# Side-chain chemistry at the interface between a minibinder and a Rieske protein

A site made of short strand segments and loops poses a mixed chemical problem. The one studied here, on a Rieske (2Fe-2S) protein from Pseudonocardia, placed charged side chains, nonpolar side chains and exposed backbone close together. A binder had to cover this surface while repaying the cost of stripping water from its polar groups. All structures and binding effects described here were predicted by computation, and none should be taken as an experimental result.

The target sequence was: MTEPTRTVTPIFDPVTGPLVPVTAAGRDWVIVVEHAAAVDRWCPHQDADMARGSVAGRALKCPLHGFLFDTRSGRGMNCRFSTETRPAALVDGRWHVDGVPAEIAS

The starting design, a 77-residue minibinder, was: GLALFMAILLSYMQQDGEEEEPSREDLEYFVRENLERFEEAYRRYDREDSDEARDAFMARSRELYEEFLEFLRRRRQ

This is the structural model for those sequences.
Amino acid sequence: MTEPTRTVTPIFDPVTGPLVPVTAAGRDWVIVVEHAAAVDRWCPHQDADMARGSVAGRALKCPLHGFLFDTRSGRGMNCRFSTETRPAALVDGRWHVDGVPAEIAS
Amino acid sequence: GLALFMAILLSYMQQDGEEEEPSREDLEYFVRENLERFEEAYRRYDREDSDEARDAFMARSRELYEEFLEFLRRRRQ
């Protein structure tokens, strides 16, 4: 299974960076840095890679169909789907998902 | 903001099976003309963080989407 290709972009400050794919507690998350939230990496509709999405207001937008999920509640803001979310925090230079240390993914 | 409002309108069109995509010009015009109405509900939702505010936001968003469809219908005549 091939990982999505990330484009070559300028280095981002972690507090201003967009999205950080991580693993924590055996699950794949995307840290939405601006919101200090972890969102299920795989979109509930068709498993699109949310790390390739974008932030729109308080939502993370799925790159495939534009479904928008509130990063606090996980509820769809323009659809009936929901996804899993957790609070996230940067502790001693390392992301934590709901208190569990995370590993950067690709 | 503009990006969220646009994304919501386009997603509702896809969900409802609308066959024709709106022009970028029509979408941007409608969104700019109605941005304050959208932002009022969004700011309440953002500030209150409650089921009631979320339901109101979604209801307003659906209302604006229905107006957008009417706007597009008029533009296509």

All three binder helices met the target. Helix 1 lay along target residues A56, H65, F67, L68 and N78, helix 2 faced R58, D70 and M77, and helix 3 reached R75, G76 and M77. Each step mutated the template, meaning the best design so far, and was judged against it.

## 1. Position 4 in helix 1

Mutating L to I at position 4 left the modelled interaction essentially unchanged, and the template was kept. Binder L4 had rested against target A56 and L68, whereas I4 rested against A56 and M77. Elsewhere, binder Q14 gained a hydrogen bond to the backbone of target P63, and binder D55 a salt bridge with target R80, with no net benefit. The two isomers apparently supplied comparable nonpolar bulk.

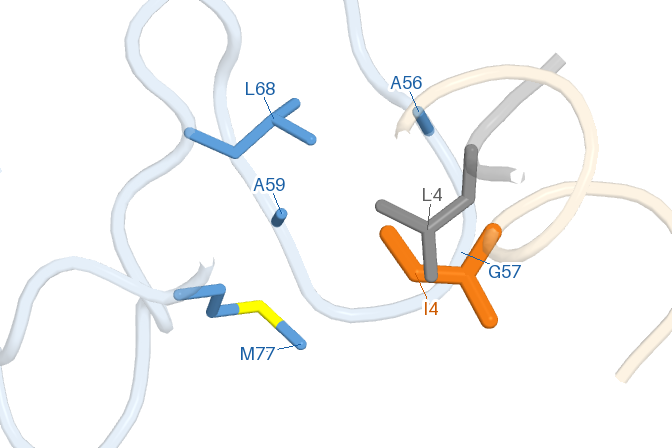
L to I at binder position 4, with the old side chain in gray, the new one in orange and target residues A56, G57, A59, L68 and M77 in blue. Only one of the repeated predictions is pictured each time, with dashes for its possible hydrogen bonds; some don't hold up in repeat predictions, and the text doesn't count them.

## 2. Position 54 in helix 3

With R to Y at position 54, the modelled interaction became much stronger. Binder R54 had donated a hydrogen bond to the backbone of target G76, but it also lay against target R75, bringing like charges together. Y54 kept the contacts with R75 and G76, extended to R80 and hydrogen-bonded to the backbone of target C79. Binder L4 and Y42 also gained contact with target M77, and binder Y45 a hydrogen bond to target S73.

The gain probably came from relieving repulsion while supplying an aromatic ring, a good neighbor for arginine, that could still form hydrogen bonds. This design became the template.

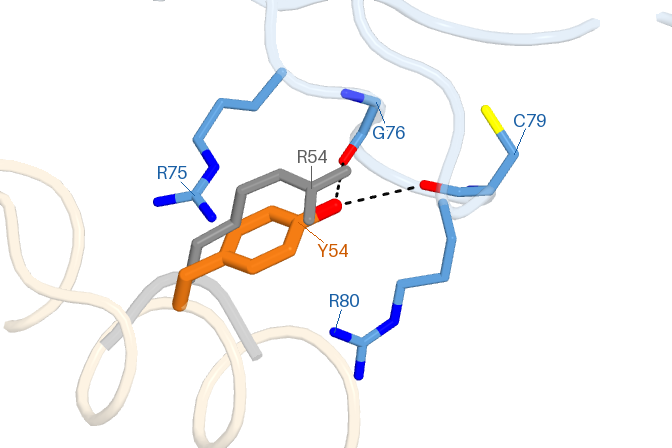
R to Y at binder position 54, with the old binder laid onto the new pose beside target R75, G76, C79 and R80.

## 3. Position 4 in helix 1

The calculation disfavored L to V at position 4, so the leucine stayed. In the current template, binder L4 sat against target M77, while V4 only grazed target A56 and G57. Binder M58 also lost its contact with target R80. Since isoleucine, which is likewise branched near the backbone, had been tolerated, the likelier fault was valine's shorter reach.

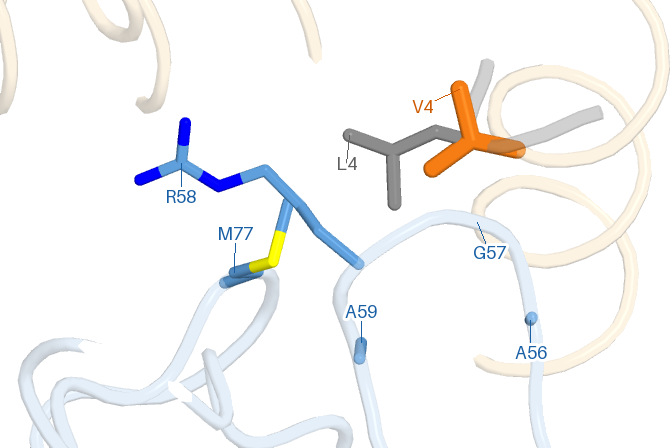
L to V at binder position 4, shown with target A56, G57, R58, A59 and M77.

## 4. Position 15 in helix 1

Changing Q to H at position 15 weakened the modelled interaction and was not carried forward. Binder Q15 had lain against target F67 and hydrogen-bonded to the backbone of target N78. H15 touched F67 and H65 but lacked that bond. A rigid ring presumably could not place a donor where the flexible amide had, and the added contact did not compensate.

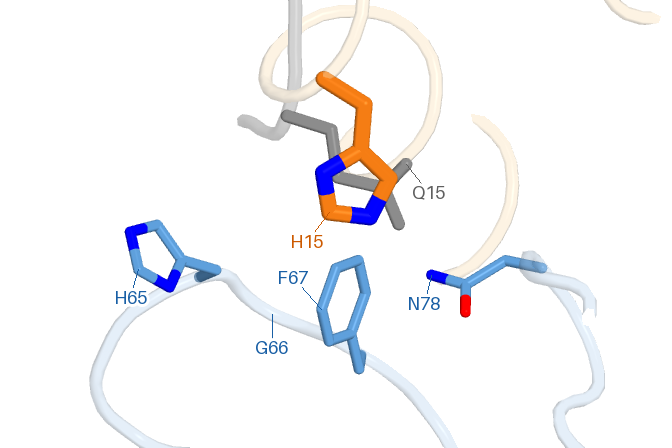
Q to H at binder position 15, shown with target H65, G66, F67 and N78.

## 5. Positions 11 and 12 in helix 1

The pairing of S to Y at position 11 with Y to M at position 12 was strongly disfavored by the calculation and was discarded. In the template, binder S11 hydrogen-bonded to the backbone of target G66, and binder Y12 leaned on target N78. The mutant could not be placed reliably on the target, so it offered no new contacts to interpret. Crowding at position 11 and loss of the ring at position 12 were both plausible causes, but could not be separated.

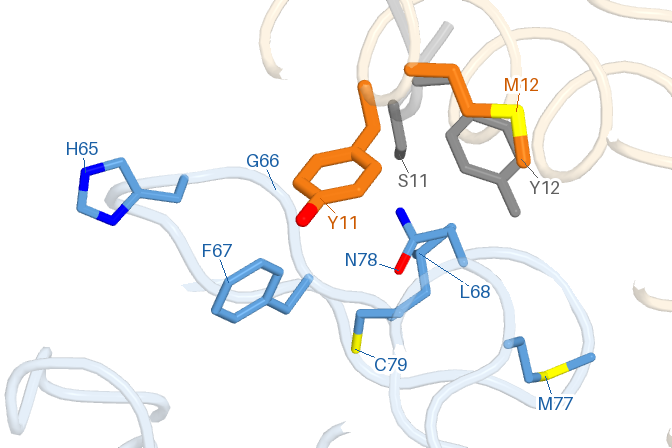
S to Y at binder position 11 and Y to M at position 12, shown with target H65, G66, F67, L68, M77, N78 and C79.

## 6. Position 12 in helix 1

Mutating Y to W at position 12 made the modelled interaction weaker, and the tyrosine was retained. Both binder side chains lay against target N78, so the contacts did not explain the difference. The larger ring system reached no additional target residue.

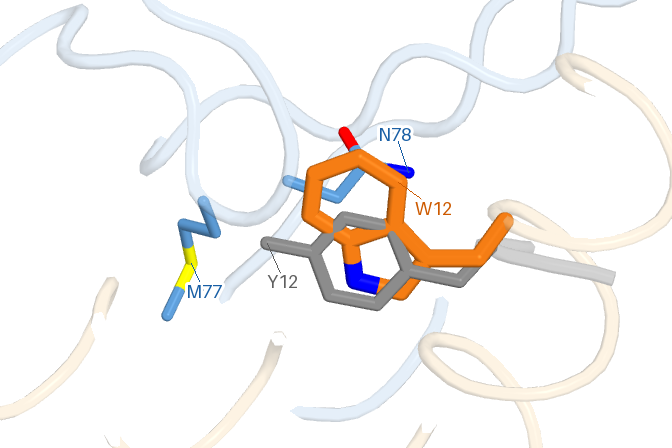
Y to W at binder position 12, shown with target M77 and N78.

## 7. Position 12 in helix 1 and position 50 in a loop

Y to F at position 12, made together with S to D at position 50, was disfavored by the calculation, and neither was kept. Binder F12 met target N78 as the tyrosine had, and binder D50, like the serine, only brushed target R75. Farther away, binder L4 lost its contact with target M77, and binder M58 its contact with target R80. These losses suggested a small shift in how the binder sat, which could not be assigned to either mutation.

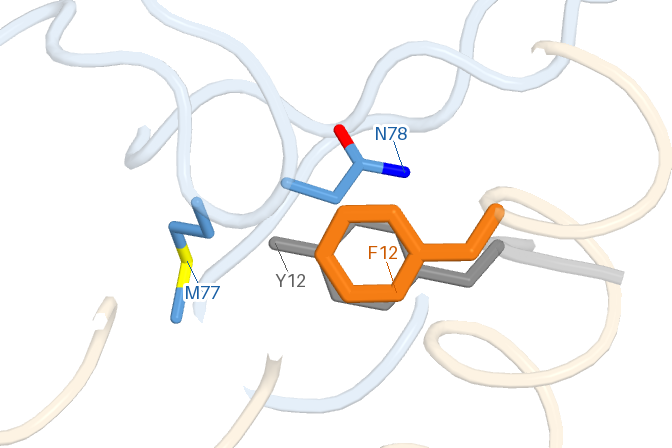
Y to F at binder position 12, shown with target M77 and N78.

## 8. Position 58 in helix 3

After M to K at position 58, the modelled interaction was much weaker, and the template stood. Binder M58 had spread across target M77, N78, C79 and R80. K58 was left with a hydrogen bond to the C79 backbone, while binder Y54 lost its own bond to that backbone and binder D55 lost its salt bridge with target R80. Lysine resembles methionine in length, but its charged tip is costly to bury and was probably unwelcome near R80.

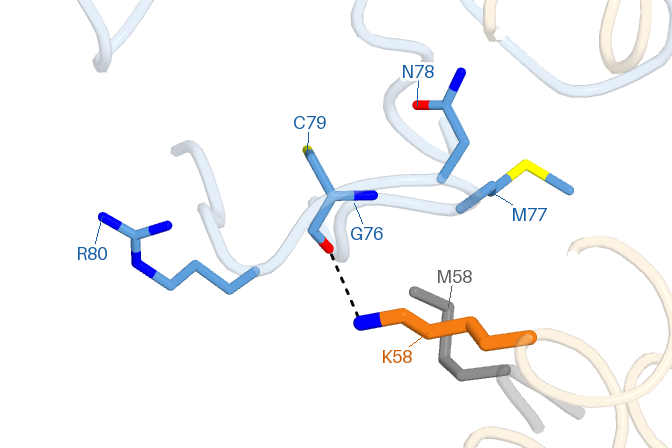
M to K at binder position 58, shown with target G76, M77, N78, C79 and R80.

## 9. Position 45 in helix 2

The calculation strongly disfavored Y to R at position 45, and the mutation was dropped. Binder Y45 had lain against target D70 and hydrogen-bonded to both D70 and S73, whereas the arginine variant had no dependable binding geometry. Although arginine can pair with aspartate, target D70 was surrounded by R58, R72 and R75. The mutation may therefore have introduced repulsion as well as removing a well-fitted phenol.

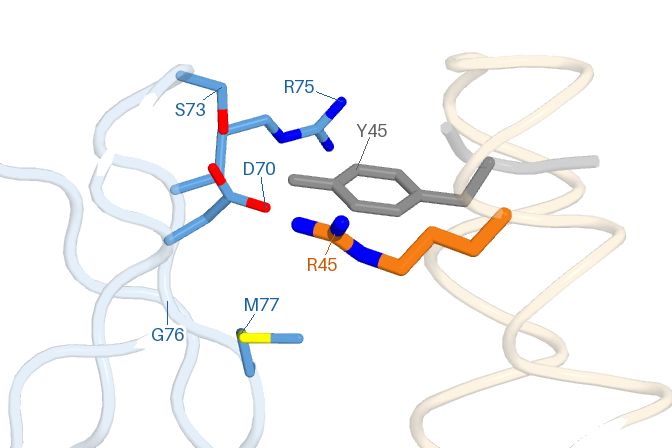
Y to R at binder position 45, shown with target D70, S73, R75, G76 and M77.

## 10. Position 45 in helix 2 and position 58 in helix 3

Combining Y to E at position 45 with M to I at position 58 greatly weakened the modelled interaction, so both were rejected. The template's Y45 had engaged target D70 and S73, and its M58 the target stretch from M77 to R80, but the position of the mutant remained uncertain. Glutamate might have been repelled by D70, and isoleucine might have lacked methionine's reach and flexibility. Neither explanation was tested alone.

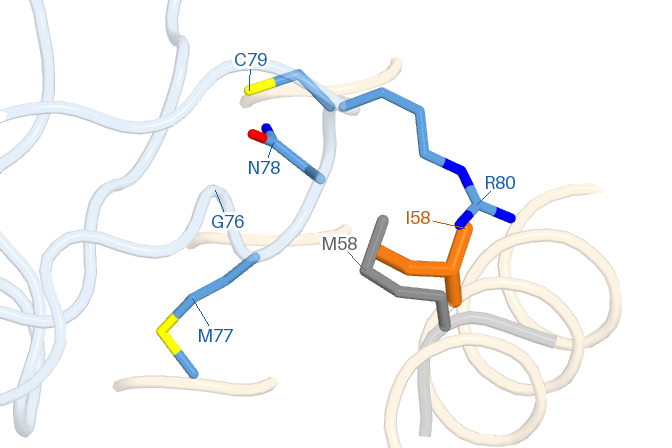
M to I at binder position 58, shown with target G76, M77, N78, C79 and R80.

## 11. Position 15 in helix 1

Q to Y at position 15 gave a much weaker modelled interaction, and the glutamine remained. Binder Y15 preserved the contact with target F67 but, like histidine earlier, lost the hydrogen bond to the backbone of target N78. The shared loss suggested that this bond mattered more than placing a ring beside F67.

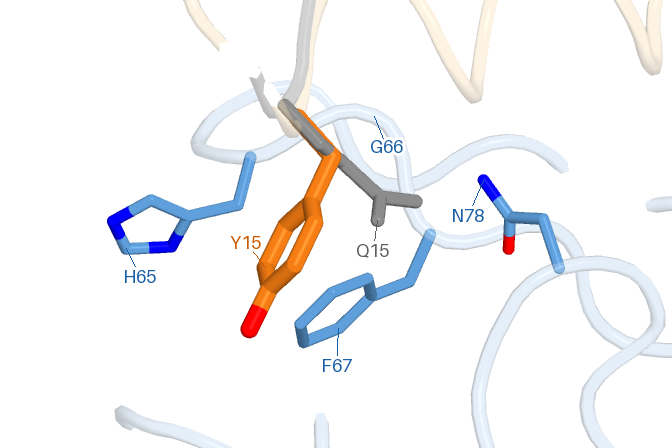
Q to Y at binder position 15, shown with target H65, G66, F67 and N78.

## 12. Position 42 in helix 2 and position 49 in a loop

Y to E at position 42, together with D to E at position 49, was strongly favored by the calculation. Binder Y42 had hydrogen-bonded to target R58 and touched both R58 and M77. E42 gave up M77 but stayed against R58 and formed a salt bridge with it. Binder D49 had made no persistent target contact, whereas E49, longer by a methylene group, formed a salt bridge with target R72. Binder L4 and Y45 also gained contact with target R58.

Better charge pairing with the target's arginines was the likely cause, although the share of each mutation was unknown. Both entered the template.

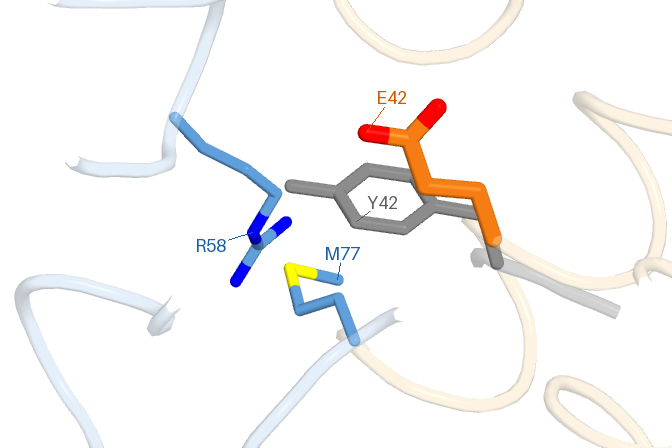
Y to E at binder position 42, shown with target R58 and M77.

## 13. Position 50 in a loop

The modelled interaction became much weaker with S to E at position 50, which was not adopted. Both binder side chains made only glancing contact with target R75, and no salt bridge appeared. Binder Y45 lost its packing against target D70 and M77, while binder S11 gained a hydrogen bond to the backbone of target G66 and binder Y54 gained packing against G76. The local contacts did not account for so large a loss, though an altered loop might have displaced Y45.

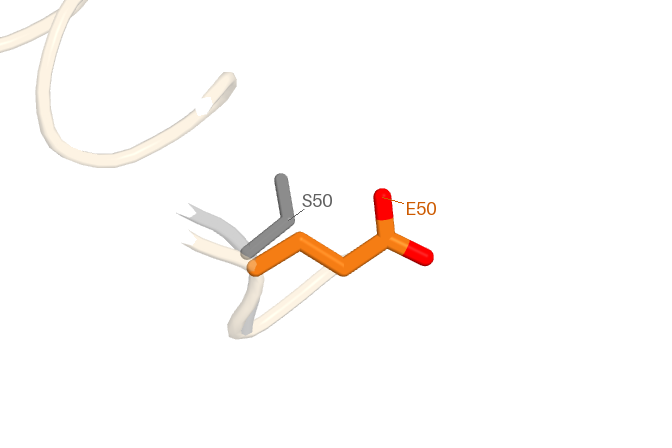
S to E at binder position 50, with no target residue close enough to be drawn.

## 14. Position 11 in helix 1

Mutating S to H at position 11 strengthened the modelled interaction, and the design became the template. Binder S11 had at this stage touched target G66 and hydrogen-bonded to target N78. H11 instead bonded to the backbone of target H65 and settled against F67 and N78. The backbone of binder D46 also gained a hydrogen bond to target R72.

In exchange, binder I8 lost its packing against target L68, and binder Q14 lost both its contact with target H65 and its bond to the L64 backbone. Histidine probably prevailed because it filled more space than serine while remaining able to hydrogen-bond.

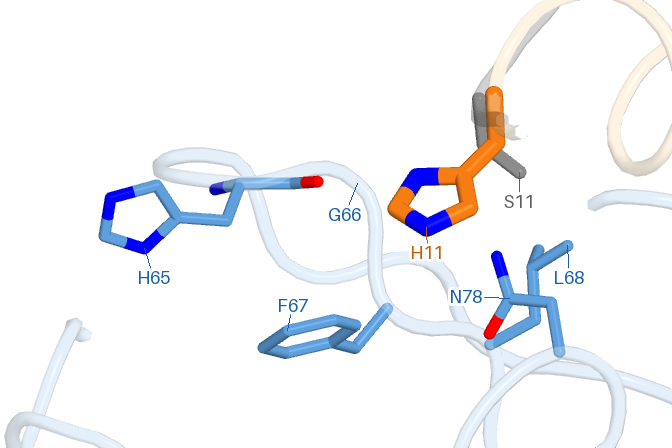
S to H at binder position 11, shown with target H65, G66, F67, L68 and N78.

## 15. Position 46 in helix 2

D to G at position 46 was heavily disfavored by the calculation, and the aspartate was kept. Binder D46 had lain against target R58, formed salt bridges with R58 and R72, and hydrogen-bonded to R72 through its backbone. G46 scarcely reached either arginine. Removing the carboxylate was the most direct explanation, and glycine may also have loosened the helix.

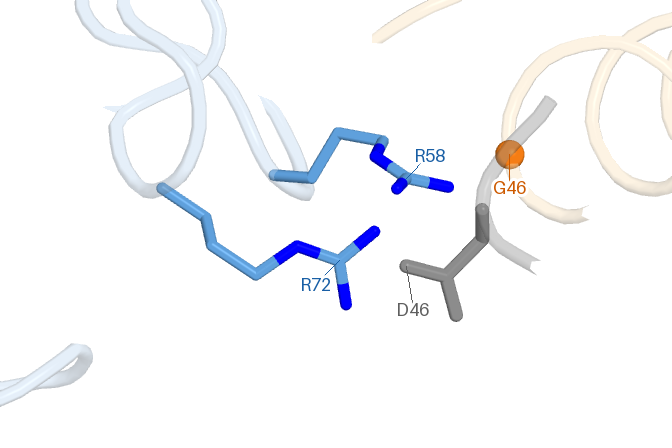
D to G at binder position 46, shown with target R58 and R72.

## 16. Position 8 in helix 1

With I to L at position 8, the modelled interaction weakened sharply, and the template was unchanged. Binder I8 had only skimmed target L68, M77 and N78, whereas L8 made firmer contact with N78. The contacts thus did not explain the loss. The branching of isoleucine may have mattered for how helix 1 was seated.

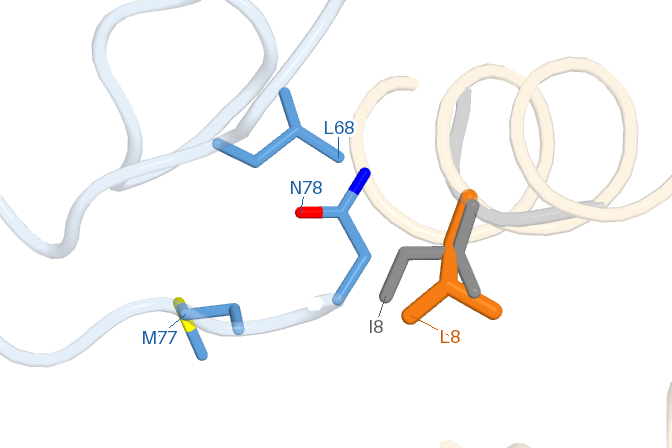
I to L at binder position 8, shown with target L68, M77 and N78.

## The resulting design

The best design was that of step 14. It carried S to H at position 11, Y to E at position 42, D to E at position 49 and R to Y at position 54. Its modelled interaction was much stronger than that of the starting design, and its interface was predicted with confidence.

Its sequence was: GLALFMAILLHYMQQDGEEEEPSREDLEYFVRENLERFEEAERRYDREESDEAYDAFMARSRELYEEFLEFLRRRRQ

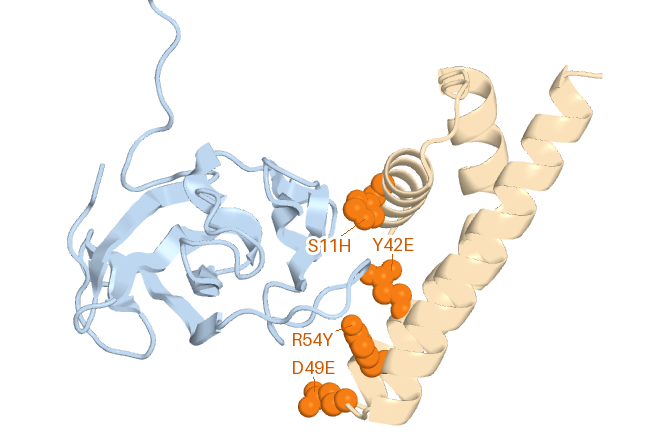
The whole final complex, with the target in pale blue, the binder in pale orange and the side chains that differ from the start as orange spheres.

## What the predictions favored at this site

Against the target's arginines, the predictions favored acidic side chains placed within reach. Binder E42 and D46 paired with target R58, D46 and E49 with R72, and D51 with R75. Negative charge was not beneficial everywhere, since both designs with an acid at binder position 50 were disfavored relative to serine.

Neutral side chains carried the rest of the predicted interface. Tyrosine suited binder position 45, where it hydrogen-bonded to target D70 and S73, and position 54, where it lay against target R75 and bonded to the G76 and C79 backbone. Target M77 was covered by binder L4, Y45, F57 and M58, with position 4 needing leucine-sized bulk and position 58 favoring methionine. Along helix 1, binder A3 and A7 met target A56 and L68, and the calculation preferred isoleucine at position 8, histidine at 11, tyrosine at 12 and glutamine at 15.

The predictions argued against positive charge at binder positions 45, 54 and 58, against shortening the side chain at position 4 or removing it at 46, and against rings at position 15 that gave up the hydrogen bond to the target backbone.